The target was a bacterial ketosteroid isomerase-like protein.

Target sequence: MTAPEKARTPEDLARLWFEHATARDADGLASLYEAAAVLELPGGELAGGRAAIRAYYAGFLASEPALVRGRTRKAVRKGNLALTSTRLEGGTVSAEVARRQPDGAWLWVLDAPDLTTG

Starting minibinder sequence: SLEELERLPESKELFEAIRELFKDLGLPPYSYFLDFTPEEFEKYAEKKFSDEILYDTAVAAFRAFKKTVKKARKELARRRQ

Modelled complex:
């Protein structure tokens, strides 16, 4: 019915990711990615495109993972691209690339971090 | 080759942004780090950056570089089908 909340800043993506993951909403998670975005899977294989990303997240959520909160850093922006990152407990730093859309919303082009314990 | 990957239309803008970020951080060109593991880069960055924000930015930039290379390699392989 209504469109999912859009990321108005690159940093919003991590917040929205956690909200959708907590709600077990695979469609919401996939909506944070560009149609042609690439997500790196465990084991190093790549999921290309929103349908493949949704399918991965459906399986991920079905496993009932323990979700990890992190400290999202201010994104580093270069034009319409931004490097998003989150410092996780234990010092690990995630990295993703986001792109500003024509309507001003931000979507990931390259994968989000795995926010579960490993 | 890295040069071949950098010319792919799907990846060119990403590599360009990452290259400028490495330059802004005062890092060697990203090609220097192509064969680094994350652990090796983290040790390098720990020596170079005492500031936590700069360190985190450098580590994130390196990870973005490696993911972009991986994406570009997959796209190049797809084009050859």
């Amino acid at each position: 019915m209504t469109a999912p909340e859009k990321a108005r800043t690159p940093e919003d993506l991590a917040r929205l990711w956690f909200e959708h993951a907590t709600a077990r909403d695979a469609d919401g998670l996939a909506s944070l990615y560009e149609a042609a975005a690439v997500l790196e899977l465990p084991g190093g294989e790549l999921a290309g495109g929103r349908a493949a990303i949704r399918a991965y997240y459906a399986g991920f959520l079905a496993s009932e993972p323990a979700l990890v909160r992190g400290r999202t850093r201010k994104a580093v922006r270069k034009g319409n691209l931004a490097l998003t990152s989150t410092r996780l407990e234990g010092g690990t730093v995630s990295a993703e690339v986001a792109r500003r859309q024509p309507d001003g919303a931000w979507l990931w082009v390259l994968d989000a971090p795995d926010l579960t314990t490993g | 080759s890295l040069e071949e990957l950098e010319r792919l239309p799907e990846s060119k803008e990403l590599f360009e942004a990452i290259r400028e970020l490495f330059k802004d951080l005062g890092l060697p060109p990203y090609s220097y780090f192509l064969d680094f593991t994350p652990e090796e880069f983290e040790k390098y960055a720990e020596k170079k950056f005492s500031d936590e924000i700069l360190y985190d930015t450098a580590v994130a930039a390196f990870r973005a570089f490696k993911k972009t290379v991986k994406k570009a390699r997959k796209e190049l392989a797809r084009r050859r089908q």

However plausible, the structures and binding effects described here were computed, not measured.

## Variant 1: L21Q

L21Q was predicted to be neutral, and the parent sequence was kept. On binder helix 2, L21 had only grazed target V76, K78 and L83. The binder shifted in the variant, and Q21 hydrogen-bonded to target R99 and the backbone of A36. The similar outcome therefore came from a different placement and said little about glutamine at the original site.

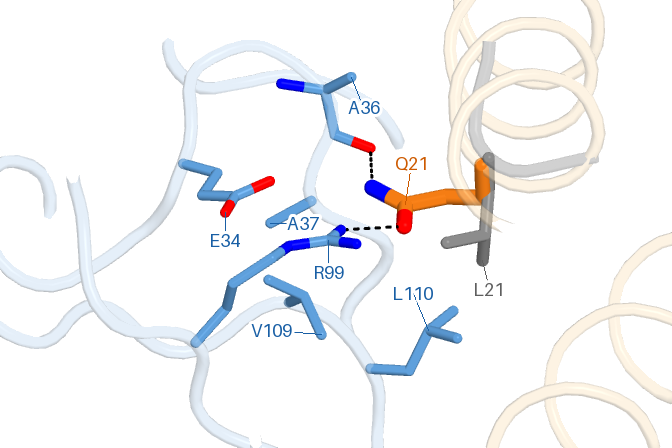
L21Q near target A36 and R99, with the old binder overlaid on the new pose, the old side chain gray, the new one orange and target residues blue. Throughout, dashed lines are the polar contacts of just the one model drawn; only those that persist from model to model count as bonds in the text.

## Variant 2: K70R

K70R left predicted affinity about the same and was not adopted. On binder helix 5, K70 had formed a salt bridge with target E40, lain against L46 and hydrogen-bonded to the G44 backbone. Arginine kept the salt bridge but traded the other contacts for a backbone hydrogen bond to target G118, suggesting that either positive side chain could serve.

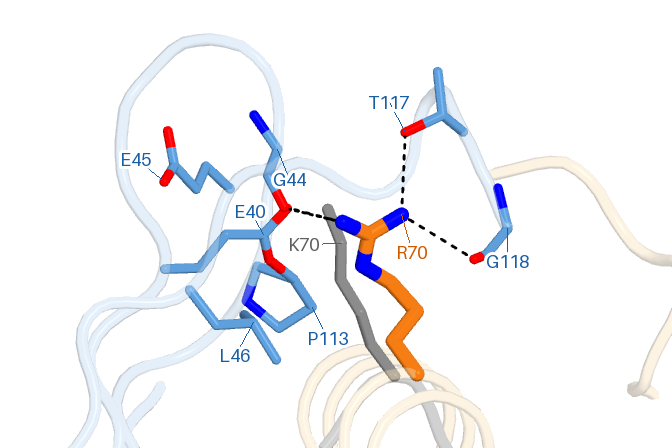
K70R beside target E40, G44, L46 and G118.

## Variant 3: L14Y

With L14Y, predicted affinity rose, and this variant became the parent sequence. The helix 2 leucine had rested against target L81 and V97. Tyrosine kept both contacts, reached target V109 and hydrogen-bonded to R99. Its ring and hydroxyl probably suited a hydrophobic patch with a polar edge. Binder A17 and E20 also gained contact with target K78.

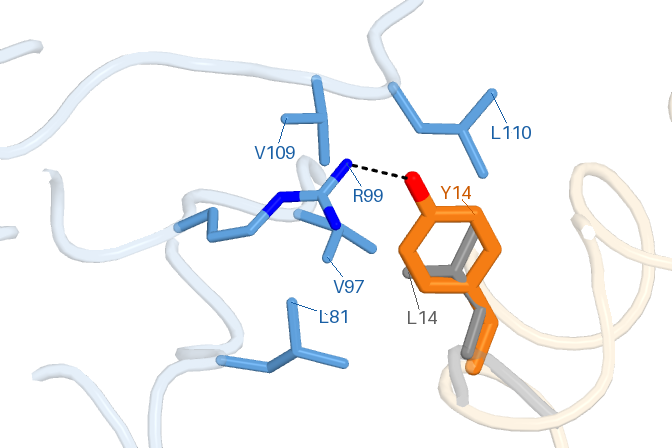
L14Y among target L81, V97, R99 and V109.

## Variant 4: K67W

K67W was predicted to weaken binding and was dropped. On helix 5, K67 had hydrogen-bonded to the backbone of target A95 and lain against L110 and A112. The variant could not be placed reliably, so no new contacts explained the result, although tryptophan may have been too bulky.

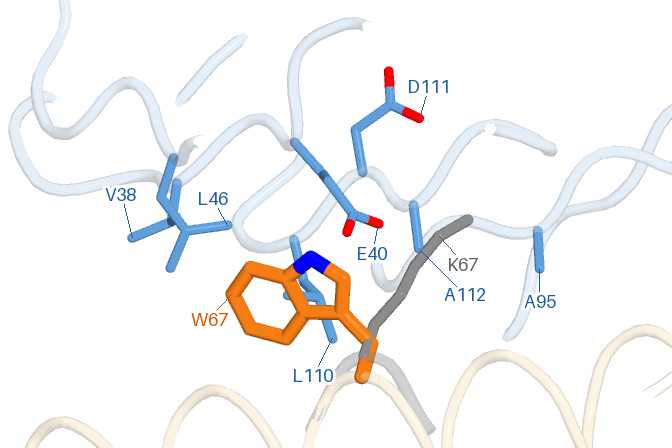
K67W with target E40, A95, L110 and A112.

## Variant 5: E13W

After E13W, predicted affinity fell sharply, so the parent sequence stood. The helix 2 glutamate had touched target L81 and formed a salt bridge with R99. Tryptophan could not supply that charge pairing, a plausible cause of the loss, though the variant's binding position was uncertain.

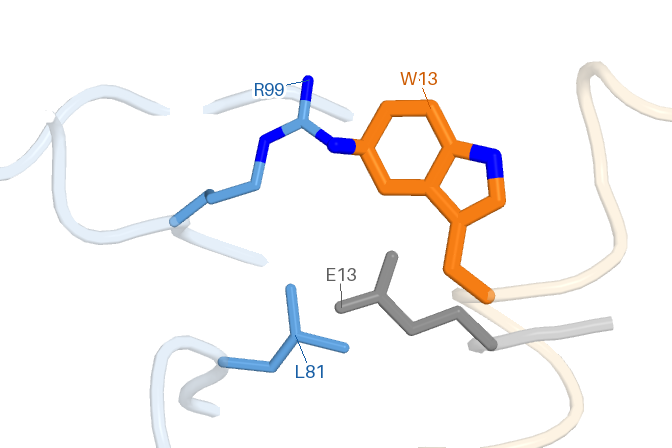
E13W next to target L81 and R99.

## Variant 6: E13Q and K67E

Together, E13Q and K67E were predicted to be strongly deleterious, and neither was kept. No dependable complex emerged. Judging from the parent sequence, E13Q removed the charge paired with target R99, while K67E removed the donor to the target A95 backbone and put an acid near E40. Either edit could have been responsible.

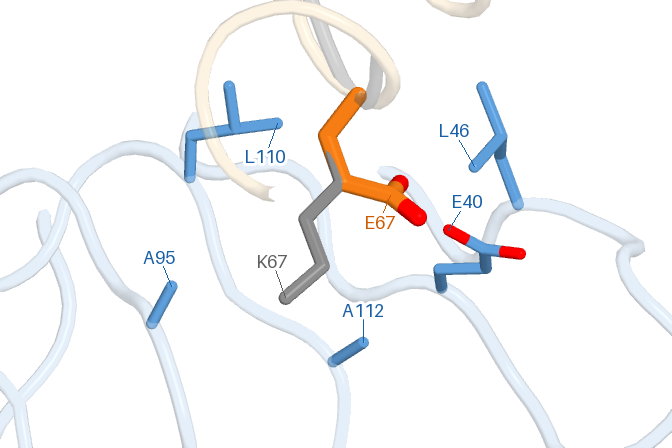
K67E overlaid on the earlier pose, near target E40, A95, L110 and A112.

## Variant 7: A64L

Predicted affinity was much lower with A64L, which was discarded. The helix 5 alanine had made only faint contact with target L83, A95, V97 and L110. Faint contact need not mean spare room, and leucine may have crowded these strand residues, but the modelled complex was too uncertain to confirm this.

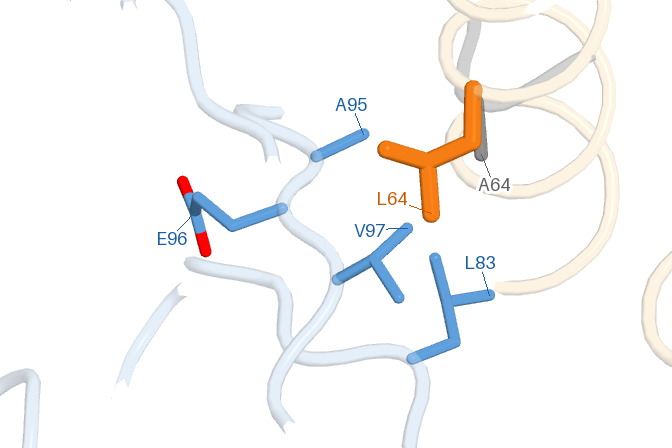
A64L overlaid on the earlier pose, facing target L83, A95 and V97.

## Variant 8: K67L

K67L was predicted to strengthen binding greatly and joined L14Y in the parent sequence. Leucine gave up the hydrogen bond to the target A95 backbone, kept contact with L110 and A112, and added E40 and D111. A medium-sized nonpolar side chain probably fitted here without the cost of burying a charge. Elsewhere, binder Y14 exchanged packing against target V97 for R99 and L110, and binder I53 met target R73.

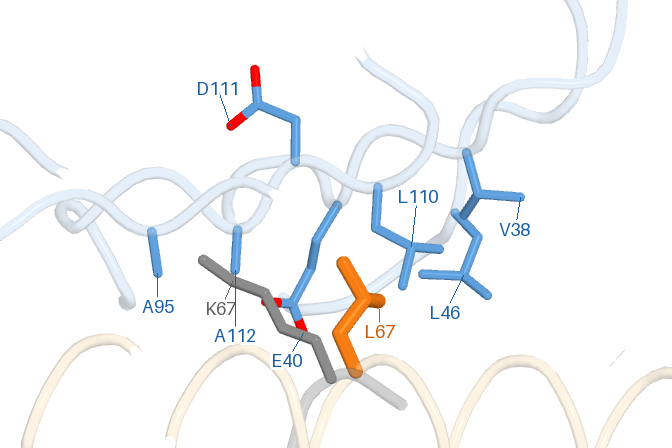
K67L among target E40, L110, D111 and A112.

## Variant 9: K70Y

K70Y made predicted affinity fall steeply and was rejected. Tyrosine still touched target L46 but lost the salt bridge to E40 and the hydrogen bond to the G44 backbone. Since arginine had been tolerated earlier, the positive charge was probably what mattered most.

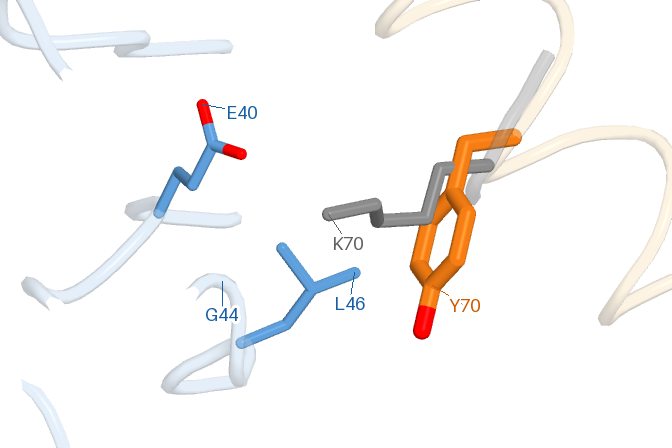
K70Y beside target E40, G44 and L46.

## Variant 10: R63Y

R63Y was predicted to be deleterious, leaving the parent sequence unchanged. From helix 5, arginine had hydrogen-bonded to the backbones of target V93, A112 and P113 and lain along A95 and A112. Tyrosine instead leaned on target L115. Its single hydroxyl presumably could not replace arginine's spread of hydrogen-bond donors.

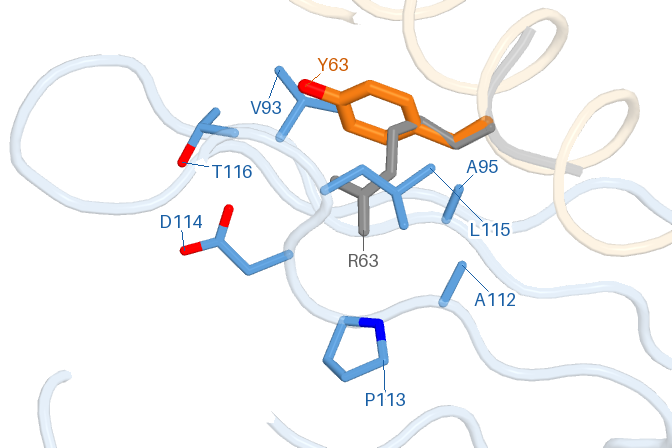
R63Y with target V93, A112, P113 and L115.

## Variant 11: Y14R and D56L

Combining Y14R with D56L gave far lower predicted affinity, and both edits were dropped. The binder took a different pose. R14 lay against target V38 and G48, away from the patch that tyrosine had occupied. On helix 5, L56 lacked the aspartate's salt bridges to target R73 and R87 and only brushed L83 and L115. The effects of the two edits could not be separated.

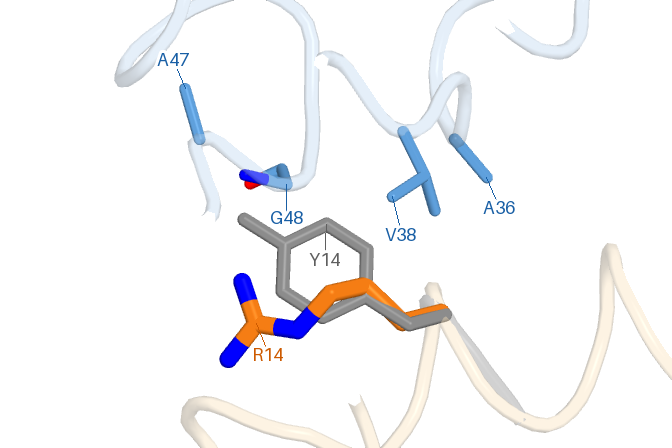
Y14R near target V38 and G48, with the old binder overlaid on the new pose.

## Variant 12: D56N

On its own, D56N was predicted to weaken binding severely and was not retained. Aspartate had touched target V93 and paired with R73 and R87, whereas asparagine offered only a hydrogen bond to R87. Binder E52, I53 and A60 also lost packing contacts. Because the two side chains are nearly the same size, the result pointed to the negative charge.

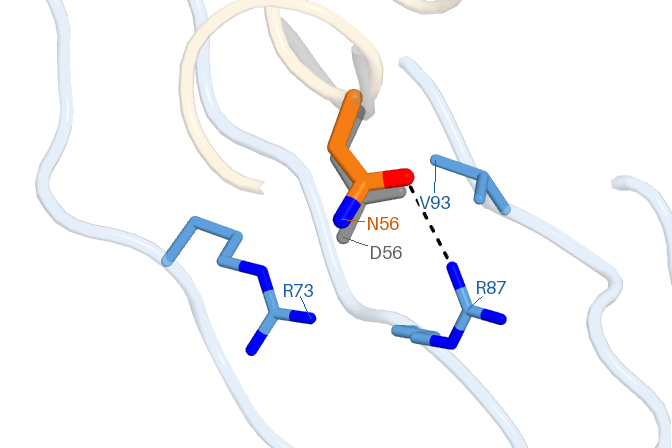
D56N facing target R73, R87 and V93.

## Variant 13: E20A

Predicted affinity was essentially unchanged by E20A, and the parent sequence kept its glutamate. Both side chains touched target K78 from helix 2. E20 had formed no salt bridge there, which may explain why its charge was dispensable.

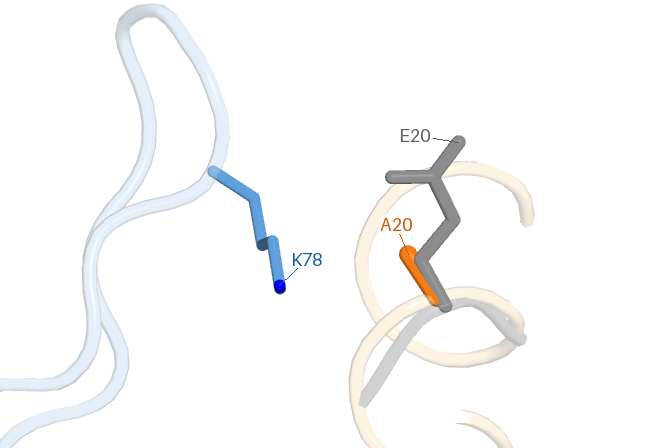
E20A beside target K78.

## Variant 14: R63H and L67S

With R63H and L67S, predicted affinity fell a long way, and neither edit went forward. Histidine lost the arginine's backbone hydrogen bonds and touched target L115, as tyrosine had. Small, polar serine kept only target L110 from the leucine's contacts. Binder Y14 and L21 lost some packing too. Both edits may have contributed, in unknown shares.

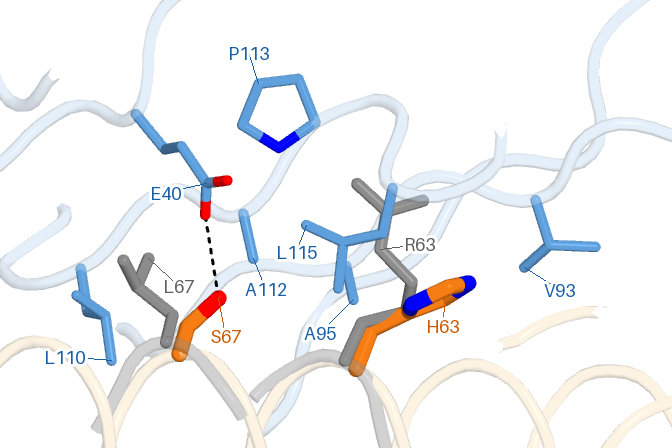
R63H and L67S with target V93, L110, A112 and L115.

## Variant 15: E20D and L67Y

The pair E20D and L67Y was predicted to be highly deleterious and was set aside. In the parent sequence, E20 had touched target K78, and L67 had nestled against target E40 and L110 to A112. The variant had no trustworthy placement for comparison. The earlier E20A and K67W results made the aromatic ring the likelier cause, but L67Y was not tested alone.

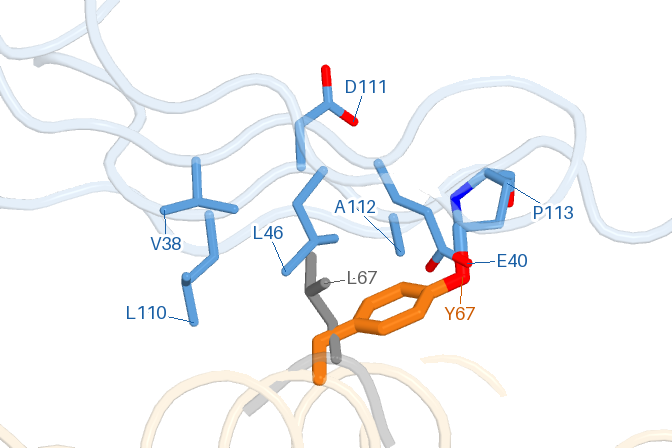
L67Y among target E40, L110, D111 and A112.

## Variant 16: A17F and K71V

A17F together with K71V was predicted to be beneficial, and both entered the parent sequence. On helix 2, A17 had reached only target K78, whereas phenylalanine also covered L81, A82, L83 and V97. On helix 5, V71 kept the lysine's contact with target V38 but not with L110. The ring's wider hydrophobic coverage offered a plausible explanation, although no variant isolated either edit.

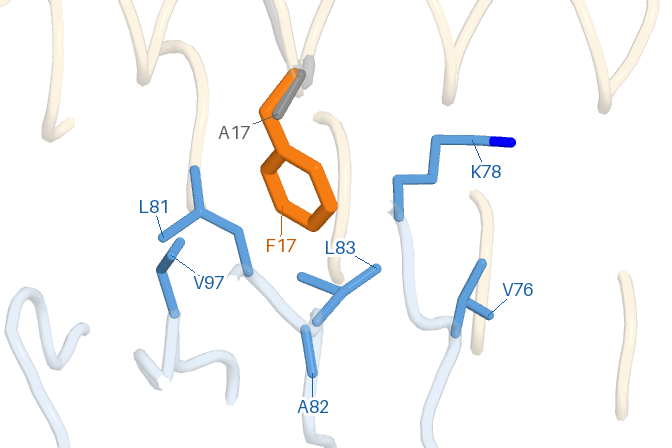
A17F against target K78, L81, A82, L83 and V97.

## Variant 17: D56P and A64G

Predicted affinity was lower with D56P and A64G, so the parent sequence was retained. Proline touched target R73 but lost the salt bridges to R73 and R87, and glycine lost the alanine's light contact with target L83, A95 and V97. Binder E52 also lost its salt bridges to target R71 and R73. Both new residues tend to destabilize helices, so a disturbed helix 5 may have added to the loss of charge.

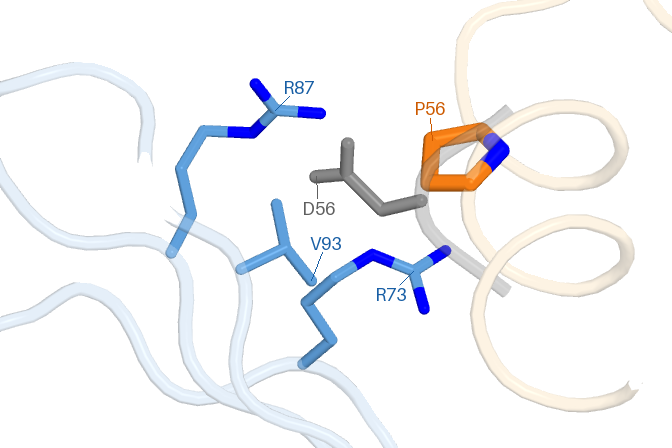
D56P near target R73, R87 and V93.

## The resulting design

Variant 16 was the best design overall. It carried L14Y, A17F, K67L and K71V, its interface was modelled with confidence, and its predicted affinity was much higher than that of the starting sequence.

Final sequence: SLEELERLPESKEYFEFIRELFKDLGLPPYSYFLDFTPEEFEKYAEKKFSDEILYDTAVAAFRAFKLTVKVARKELARRRQ

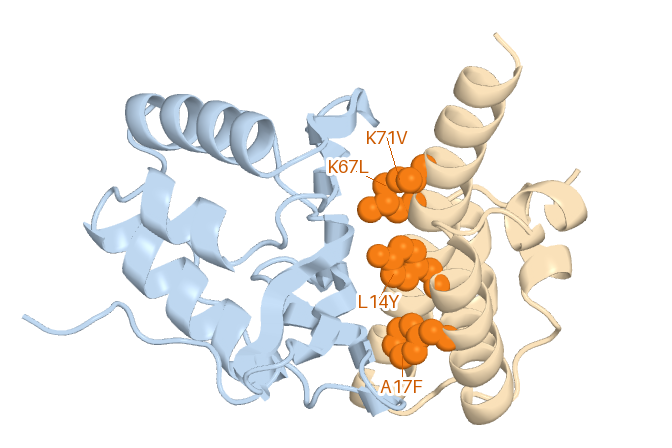
The whole final complex, with the target pale blue, the binder pale orange and the side chains changed by L14Y, A17F, K67L and K71V as orange spheres.

## What the target wanted from a binder

The predictions favored hydrophobic side chains of matched size on binder helices 2 and 5, laid across the target's strands. Tyrosine suited binder position 14, beside target L81, V109 and R99, and leucine suited position 67, against target L110 and A112. Binder F17 and V71 were favored as a pair, and position 64 did best as alanine.

Around this core, the predictions favored complementary polar groups: aspartate at binder position 56 for target R73 and R87, glutamate at 13 for target R99, lysine or arginine at 70 for target E40, and arginine at 63 for the target backbone near V93. Binder D24 and E52 also formed salt bridges but were never edited, while position 20 tolerated alanine.

The edits to avoid, by these predictions, were removing the charge at binder position 56, putting aromatic rings at 13, 63, 67 or 70, and enlarging A64 to leucine. Proline and glycine in helix 5 were also disfavored when introduced together.